An antibody Fv against the type IV secretion protein Rhs

The Fv covers a patch of Rhs, from Enterobacteriaceae, that runs from the end of one helix, through loops carrying aromatic residues, glycines and prolines, to the start of a later helix. The surface offers both side chains to lean on and exposed backbone to hydrogen-bond with. No measurement stands behind what follows: the structures and the binding outcomes are all predictions.

Target sequence: MIGEDPYTYSLDKTNLLEYGLEQQASIVSDYWLLKSYGFWGNSHLFDYRNYDPAEPVTILIKKYERILEGFPG

Starting Fv: VH: QVQLVQSGGGLVQPGGSLRVSCAASGFTSDEQITDWVRQAPGKGFEWVGRSVSSKKGDTTEYAASVRGRFTISRHTSEDLLYLELNTVKTEDTAVYFCARITYEKVGRILRPTLDIIWGQGTMVTVSS VL: DIQMTQSPSSVSASVGDRVIITCRASQGIYMFLAWYQQKPGRAPRLLIYDAKRLASGVPSRFSGRGSGTEFTLTINSLQPEDFATYYCQQMLDYPFTFGGGTKVEIK

Numbering is sequential along each chain. Binder residues are marked VH or VL, and unmarked residues belong to the target. Each mutant is built on and compared with the reference, the best design so far, which at first is the starting Fv.

We begin with VH R111V in CDR-H3, where the arginine has no steady contact with the target. Under this swap, the predicted interface becomes neither appreciably stronger nor weaker. The valine meets Ser43 and VH Ile109 reaches Tyr48, but VL Arg53 leaves Trp40. The gains and loss may simply cancel, and the reference stays.

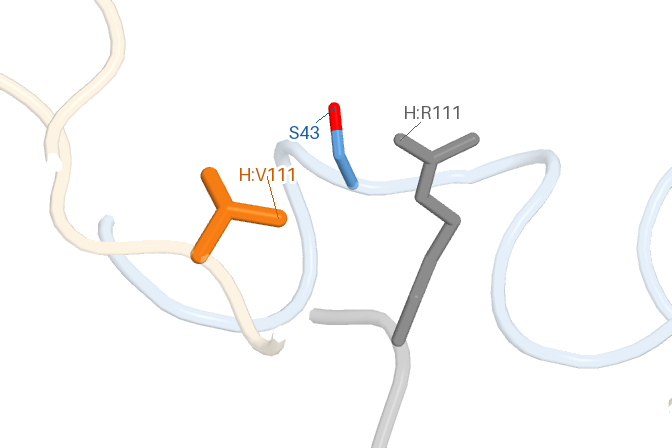
VH R111V near Ser43, with the old binder laid onto the new pose, the old side chain gray, the new one orange and the target blue. In every panel, a dashed line is a polar contact in that particular model; the text counts only contacts that most of the models share.

VL D50N alters a CDR-L2 aspartate that lies against Gly38 and hydrogen-bonds to the backbone of Phe39 and Trp40. The predicted effect on binding is unfavorable, and the swap is dropped. The complex cannot be placed with confidence, so there are no new contacts to read. A carboxylate is well suited to neighboring backbone NH groups, and an amide may be a poor substitute.

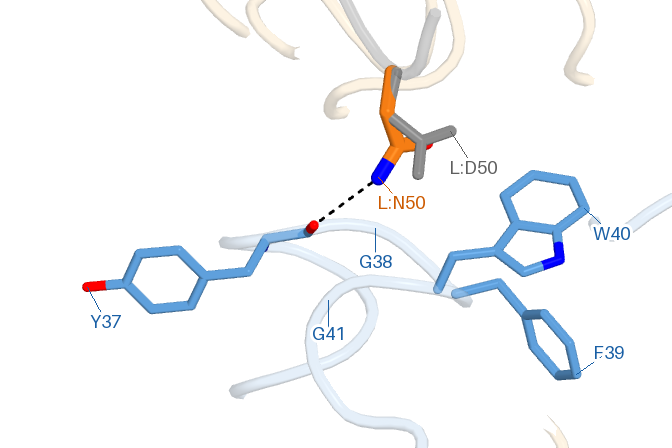
VL D50N beside the target stretch from Tyr37 to Gly41.

VL M31V changes a CDR-L1 methionine that rests on Tyr37. In the model, this seems to help binding. The valine keeps Tyr37 and adds Ser36, so a short, compact side chain probably sits more snugly against this helix end than a long, flexible one. This mutant becomes the reference.

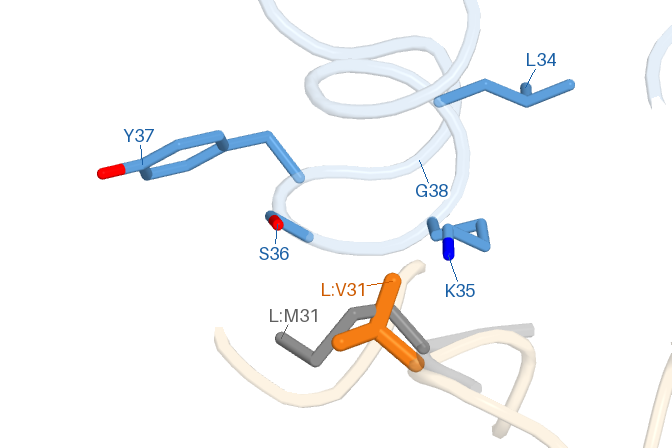
VL M31V against target residues Leu34 to Gly38.

The next mutant pairs VH I101Y with VL F32Y. The CDR-H3 isoleucine makes no lasting contact, while the CDR-L1 phenylalanine nestles among Leu34, Gly38, Phe39 and Val57. Bearing both swaps, the Fv is predicted to bind more strongly, and both are carried forward. VH Tyr101 reaches Trp40, and VL Tyr32 keeps the old packing while adding hydrogen bonds to the backbone of Leu34 and Phe39. More of CDR-H3 engages too: VH Ile109 on Asp47, VH Arg111 on Ser43 and VH Pro112 on Trp40. These gains apparently outweigh losing the VH Lys56 salt bridge to Asp52, the VL Asp50 bond to Phe39 and the VL Arg53 contact with Trp40. Neither tyrosine can take the credit alone.

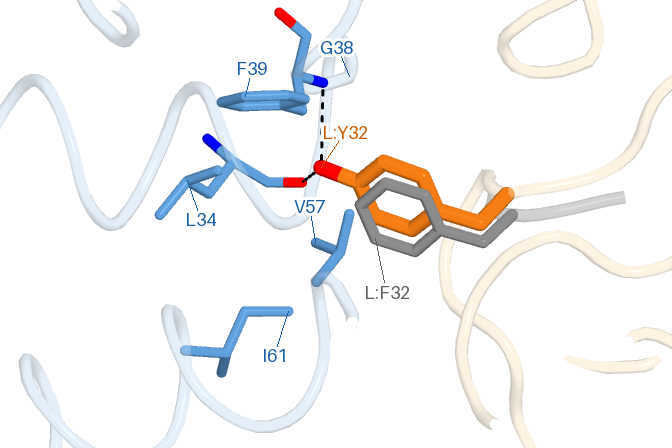
VL F32Y among Leu34, Gly38, Phe39, Val57 and Ile61.

VL F96L replaces the CDR-L3 ring that sits on Pro56. Predicted binding moves sharply downward, and we keep the reference. The leucine loses Pro56 and only grazes Thr58, although VL Tyr30 gains a hydrogen bond to Glu65. Prolines stack well on aromatic faces, which leucine presumably cannot imitate.

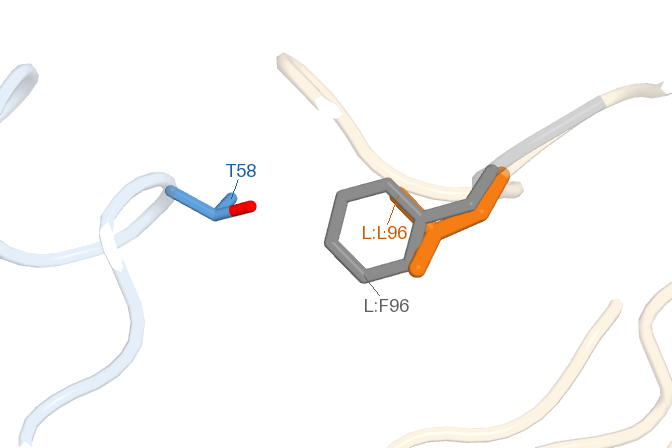
VL F96L near Thr58, with the old binder laid onto the new pose.

VH L114F and VL D93S come together, the CDR-H3 leucine touching Trp40 and the CDR-L3 aspartate touching Thr58. Carrying them, the Fv forms a weaker predicted interaction than the reference, and neither is kept. Both new residues retain the old partners, so the contacts do not explain the loss.

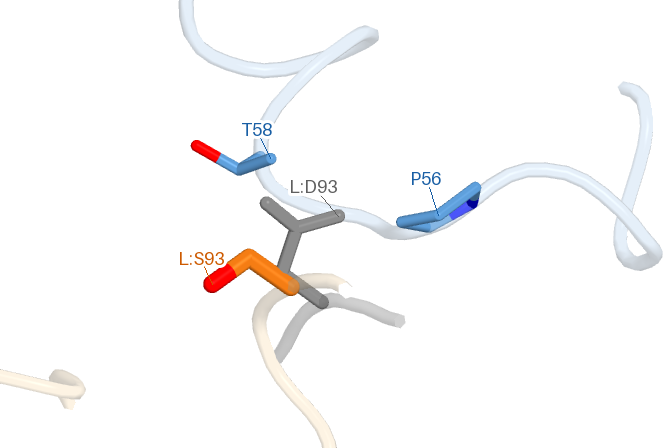
VL D93S beside Pro56 and Thr58.

VH Y101W enlarges the ring that lies on Trp40. Under this swap, the modelled interface becomes weaker, and the tyrosine stays. The new tryptophan finds no steady partner. VH Tyr103 moves onto Trp40 and Pro53, but VH Ile109 loses Asp47, VH Arg111 loses Ser43 and VL Val31 loses Tyr37, while VH Glu31 comes close to the like-charged Asp52. The indole may be too bulky, forcing the loop to resettle.

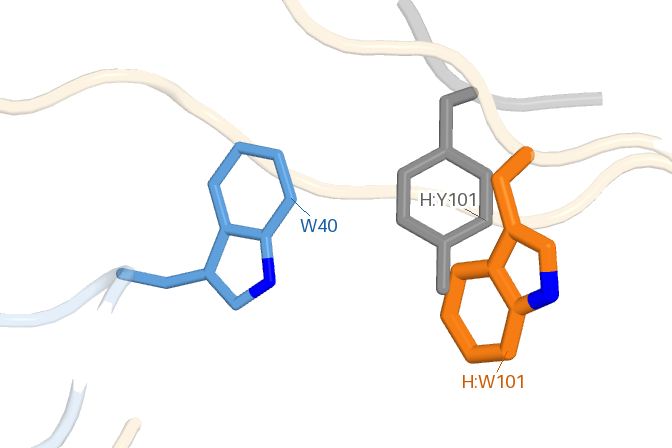
VH Y101W near Trp40.

Next are VL Y32W and VL D93R, at the tyrosine bonded to the Leu34 and Phe39 backbone and the aspartate on Thr58. The computed effect is strongly unfavorable, and both are discarded. No reliable pose emerges. Tryptophan could crowd the tyrosine's niche, and arginine reverses a charge, but we cannot separate the two.

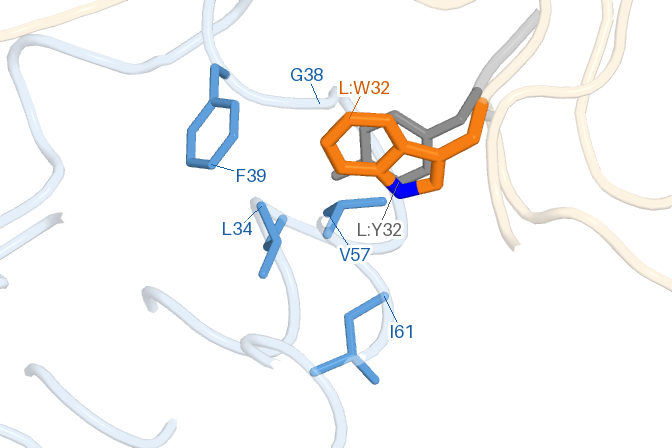
VL Y32W with Leu34, Gly38, Phe39, Val57 and Ile61.

VL V31I adds one methyl group to the valine against Ser36 and Tyr37. In the model, this seems to hurt binding badly, so valine remains. The isoleucine touches Tyr37 and Gly38 but no longer Ser36, and VL Asp50 loses Gly38. Since the longer methionine also allows a confident contact with Tyr37, shape is a likelier cause than length alone: the rigid extra branch may intrude where VL Asp50 normally sits.

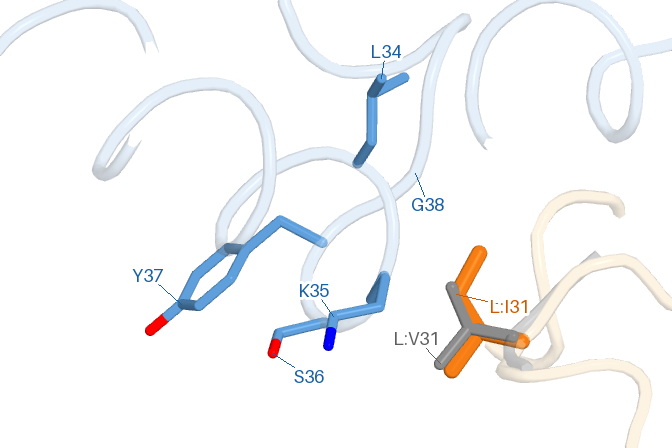
VL V31I against target residues Leu34 to Gly38.

VH V52Y and VH R111Y replace a CDR-H2 valine on Pro53 and Ala54 and an arginine that by now lies along Ser43 and Phe46. Bearing this pair, the Fv is expected to bind less strongly, and the reference holds. VH Tyr52 reaches only the valine's partners, while VH Tyr111 has no stable contact. Losing the arginine's packing is a plausible cost, though either swap could be responsible.

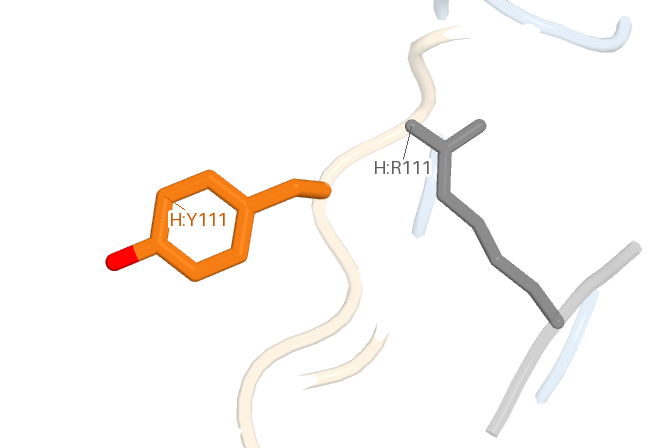
VH R111Y, with the old binder laid onto the new pose and no target residue close enough to draw.

VL Y30I and VL L92N alter a CDR-L1 tyrosine spanning Lys35 and Ile61 and a CDR-L3 leucine that packs against Val57 and Thr58 and bonds to them backbone to backbone. The predicted direction for binding is downward, and neither swap goes forward. VL Ile30 keeps both partners. VL Asn92 keeps the backbone bonds but loses the packing, and VL Val31 slips off Ser36 and Tyr37. The pair probably leaves too little nonpolar contact here.

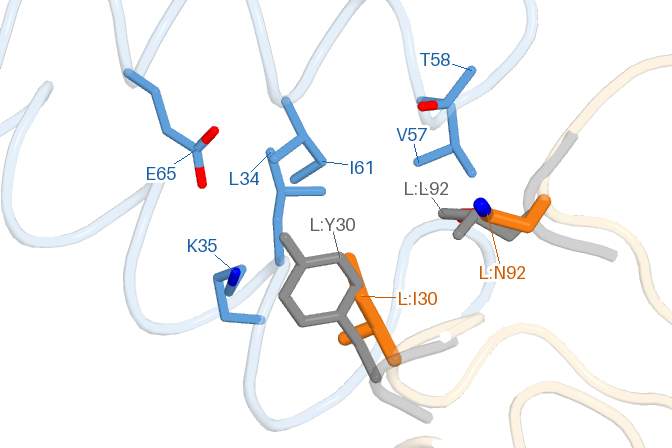
VL L92N and VL Y30I with Leu34, Lys35, Val57, Thr58, Ile61 and Glu65.

VH Y101A and VL Y32Q remove the ring on Trp40 and the ring bonded to Leu34 and Phe39. Carrying both, the Fv makes a weaker modelled interaction than the reference, which is retained. The alanine only brushes Trp40, and the glutamine keeps just the Phe39 backbone bond and contact with Val57. VH Ile109, VH Arg111 and VH Pro112 let go of Asp47, Ser43 and Trp40, respectively. A hydrogen bond without the rings' packing seems insufficient.

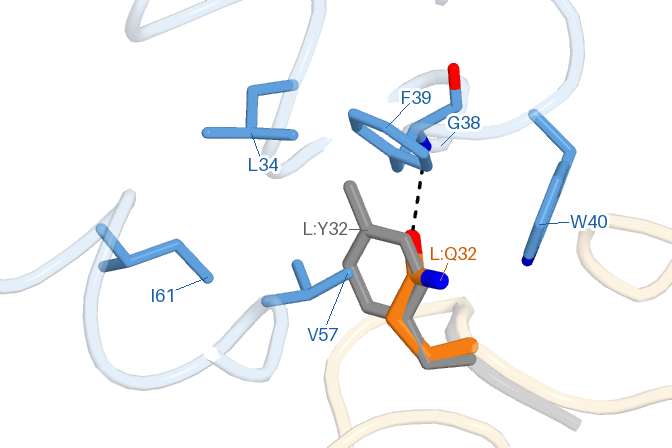
VL Y32Q with Leu34, Gly38, Phe39, Trp40, Val57 and Ile61.

VL Y32N changes that same VL tyrosine alone, with its backbone bonds and its packing on Leu34, Gly38, Phe39 and Val57. Under this swap, the predicted interface becomes weaker, and it is set aside. The asparagine scarcely reaches Phe39 and Val57, and the same CDR-H3 contacts disappear even though VH Tyr101 is present. This suggests that VL Tyr32 helps seat the target against VH as well.

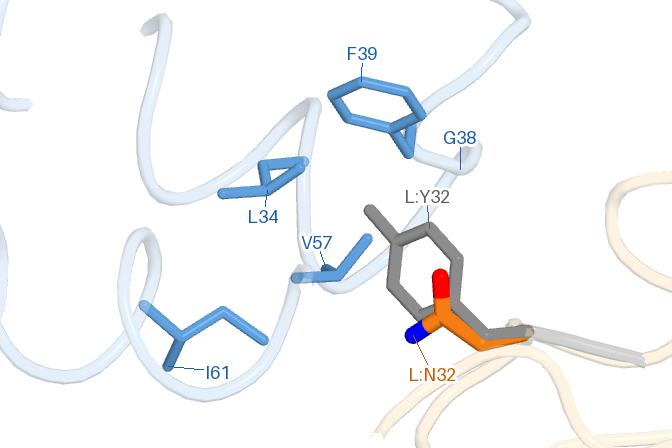
VL Y32N with Leu34, Gly38, Phe39, Val57 and Ile61.

VL Y30N shortens the side chain lying across Lys35 and Ile61. The predicted effect on binding is very unfavorable, so the tyrosine is kept. Asparagine still touches Lys35 but loses Ile61, and is likely too small and polar to cover that hydrophobic spot.

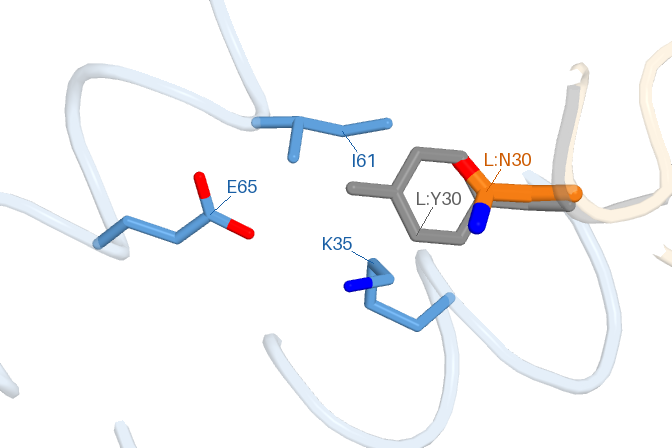
VL Y30N near Lys35, Ile61 and Glu65.

VH I109P and VL V31A change the isoleucine on Asp47 and the valine on Ser36 and Tyr37. In the model, the pair seems to hurt binding greatly, and we leave it behind. The proline has no steady partner, the alanine only skims Lys35 through Gly38, and VH Arg111 loses Ser43. New contacts of VH Glu31 with Pro53, and of VH Tyr103 with Trp40 and Phe46, do not compensate. Alanine may underfill its site and proline may reshape CDR-H3, in unknown proportions.

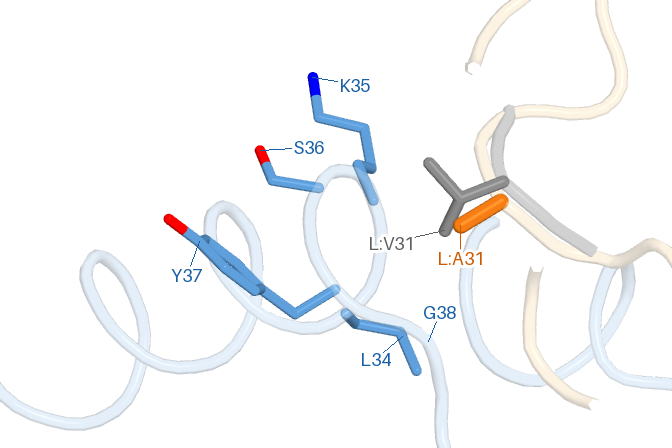
VL V31A against target residues Leu34 to Gly38.

VH S54F and VL D93N replace a CDR-H2 serine on Pro53 and the aspartate on Thr58. Bearing these swaps, the Fv is predicted to bind much less strongly, and the reference is unchanged. Both positions keep their partners, leaving the drop unexplained. Every mutant lacking VL Asp93 fares worse, which hints that its charge matters, but each also carries another swap.

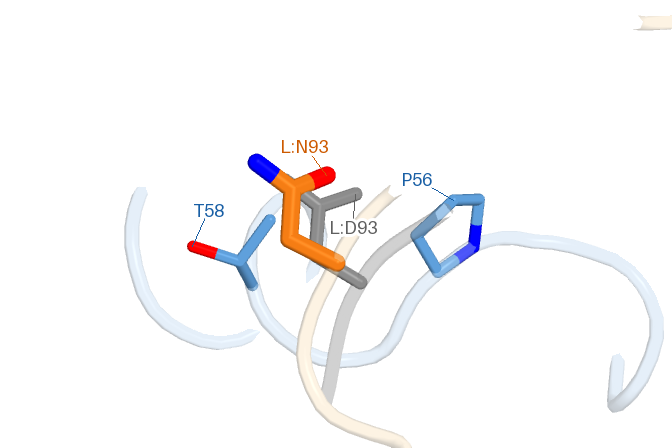
VL D93N beside Pro56 and Thr58.

VL Y30R puts a positive charge in place of the ring over Lys35 and Ile61. Predicted binding heads steeply downward, and the swap is not kept. The arginine stays on Lys35 and forms a salt bridge with Glu65, but loses Ile61, while VH Ile109 loses Asp47. As with asparagine, uncovering Ile61 is the likely cost, and an exposed ion pair does not seem to repay it.

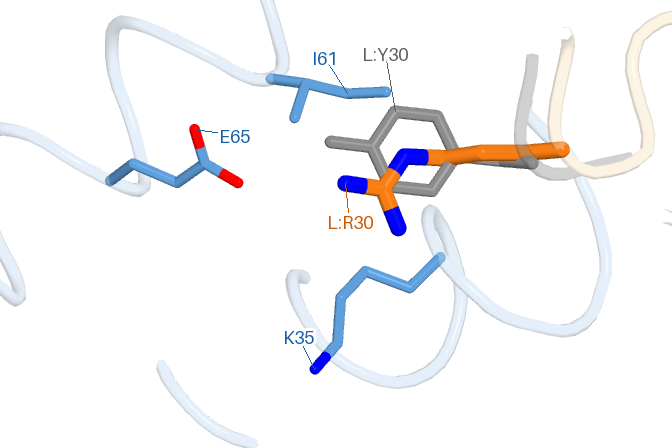
VL Y30R near Lys35, Ile61 and Glu65.

The best design is therefore the reference carrying VL M31V, VL F32Y and VH I101Y. It has a confidently modelled interface and is predicted to bind far better than the starting Fv.

Final Fv: VH: QVQLVQSGGGLVQPGGSLRVSCAASGFTSDEQITDWVRQAPGKGFEWVGRSVSSKKGDTTEYAASVRGRFTISRHTSEDLLYLELNTVKTEDTAVYFCARYTYEKVGRILRPTLDIIWGQGTMVTVSS VL: DIQMTQSPSSVSASVGDRVIITCRASQGIYVYLAWYQQKPGRAPRLLIYDAKRLASGVPSRFSGRGSGTEFTLTINSLQPEDFATYYCQQMLDYPFTFGGGTKVEIK

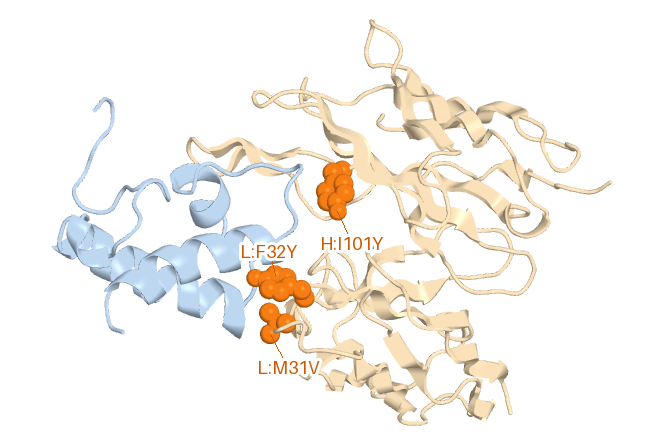
The whole final complex, with the target pale blue, the binder pale orange and the side chains that differ from the start as orange spheres.

What the predictions favor against this target is close packing around exposed backbone, much of it supplied by VL. They favor tyrosine at VL 30 to cover Lys35 and Ile61, valine at VL 31 to fit Ser36 and Tyr37, and tyrosine at VL 32 to fill the niche by Val57 while bonding to the Leu34 and Phe39 backbone. Aspartate at VL 50 suits the backbone around Trp40, and phenylalanine at VL 96 suits Pro56. Leucine at VL 92 and aspartate at VL 93 are worth keeping by Val57 and Thr58, though that evidence comes only from paired swaps. In VH, tyrosine at 101 is preferred on Trp40, alongside VH Pro112 and VH Leu114.

The predictions argue against tryptophan at VH 101, isoleucine at VL 31, small polar residues in place of the CDR-L1 rings, and neutralizing VL Asp50. They also argue against giving up hydrophobic contact with Ile61 or Pro56, even when a polar contact with Glu65 comes in return.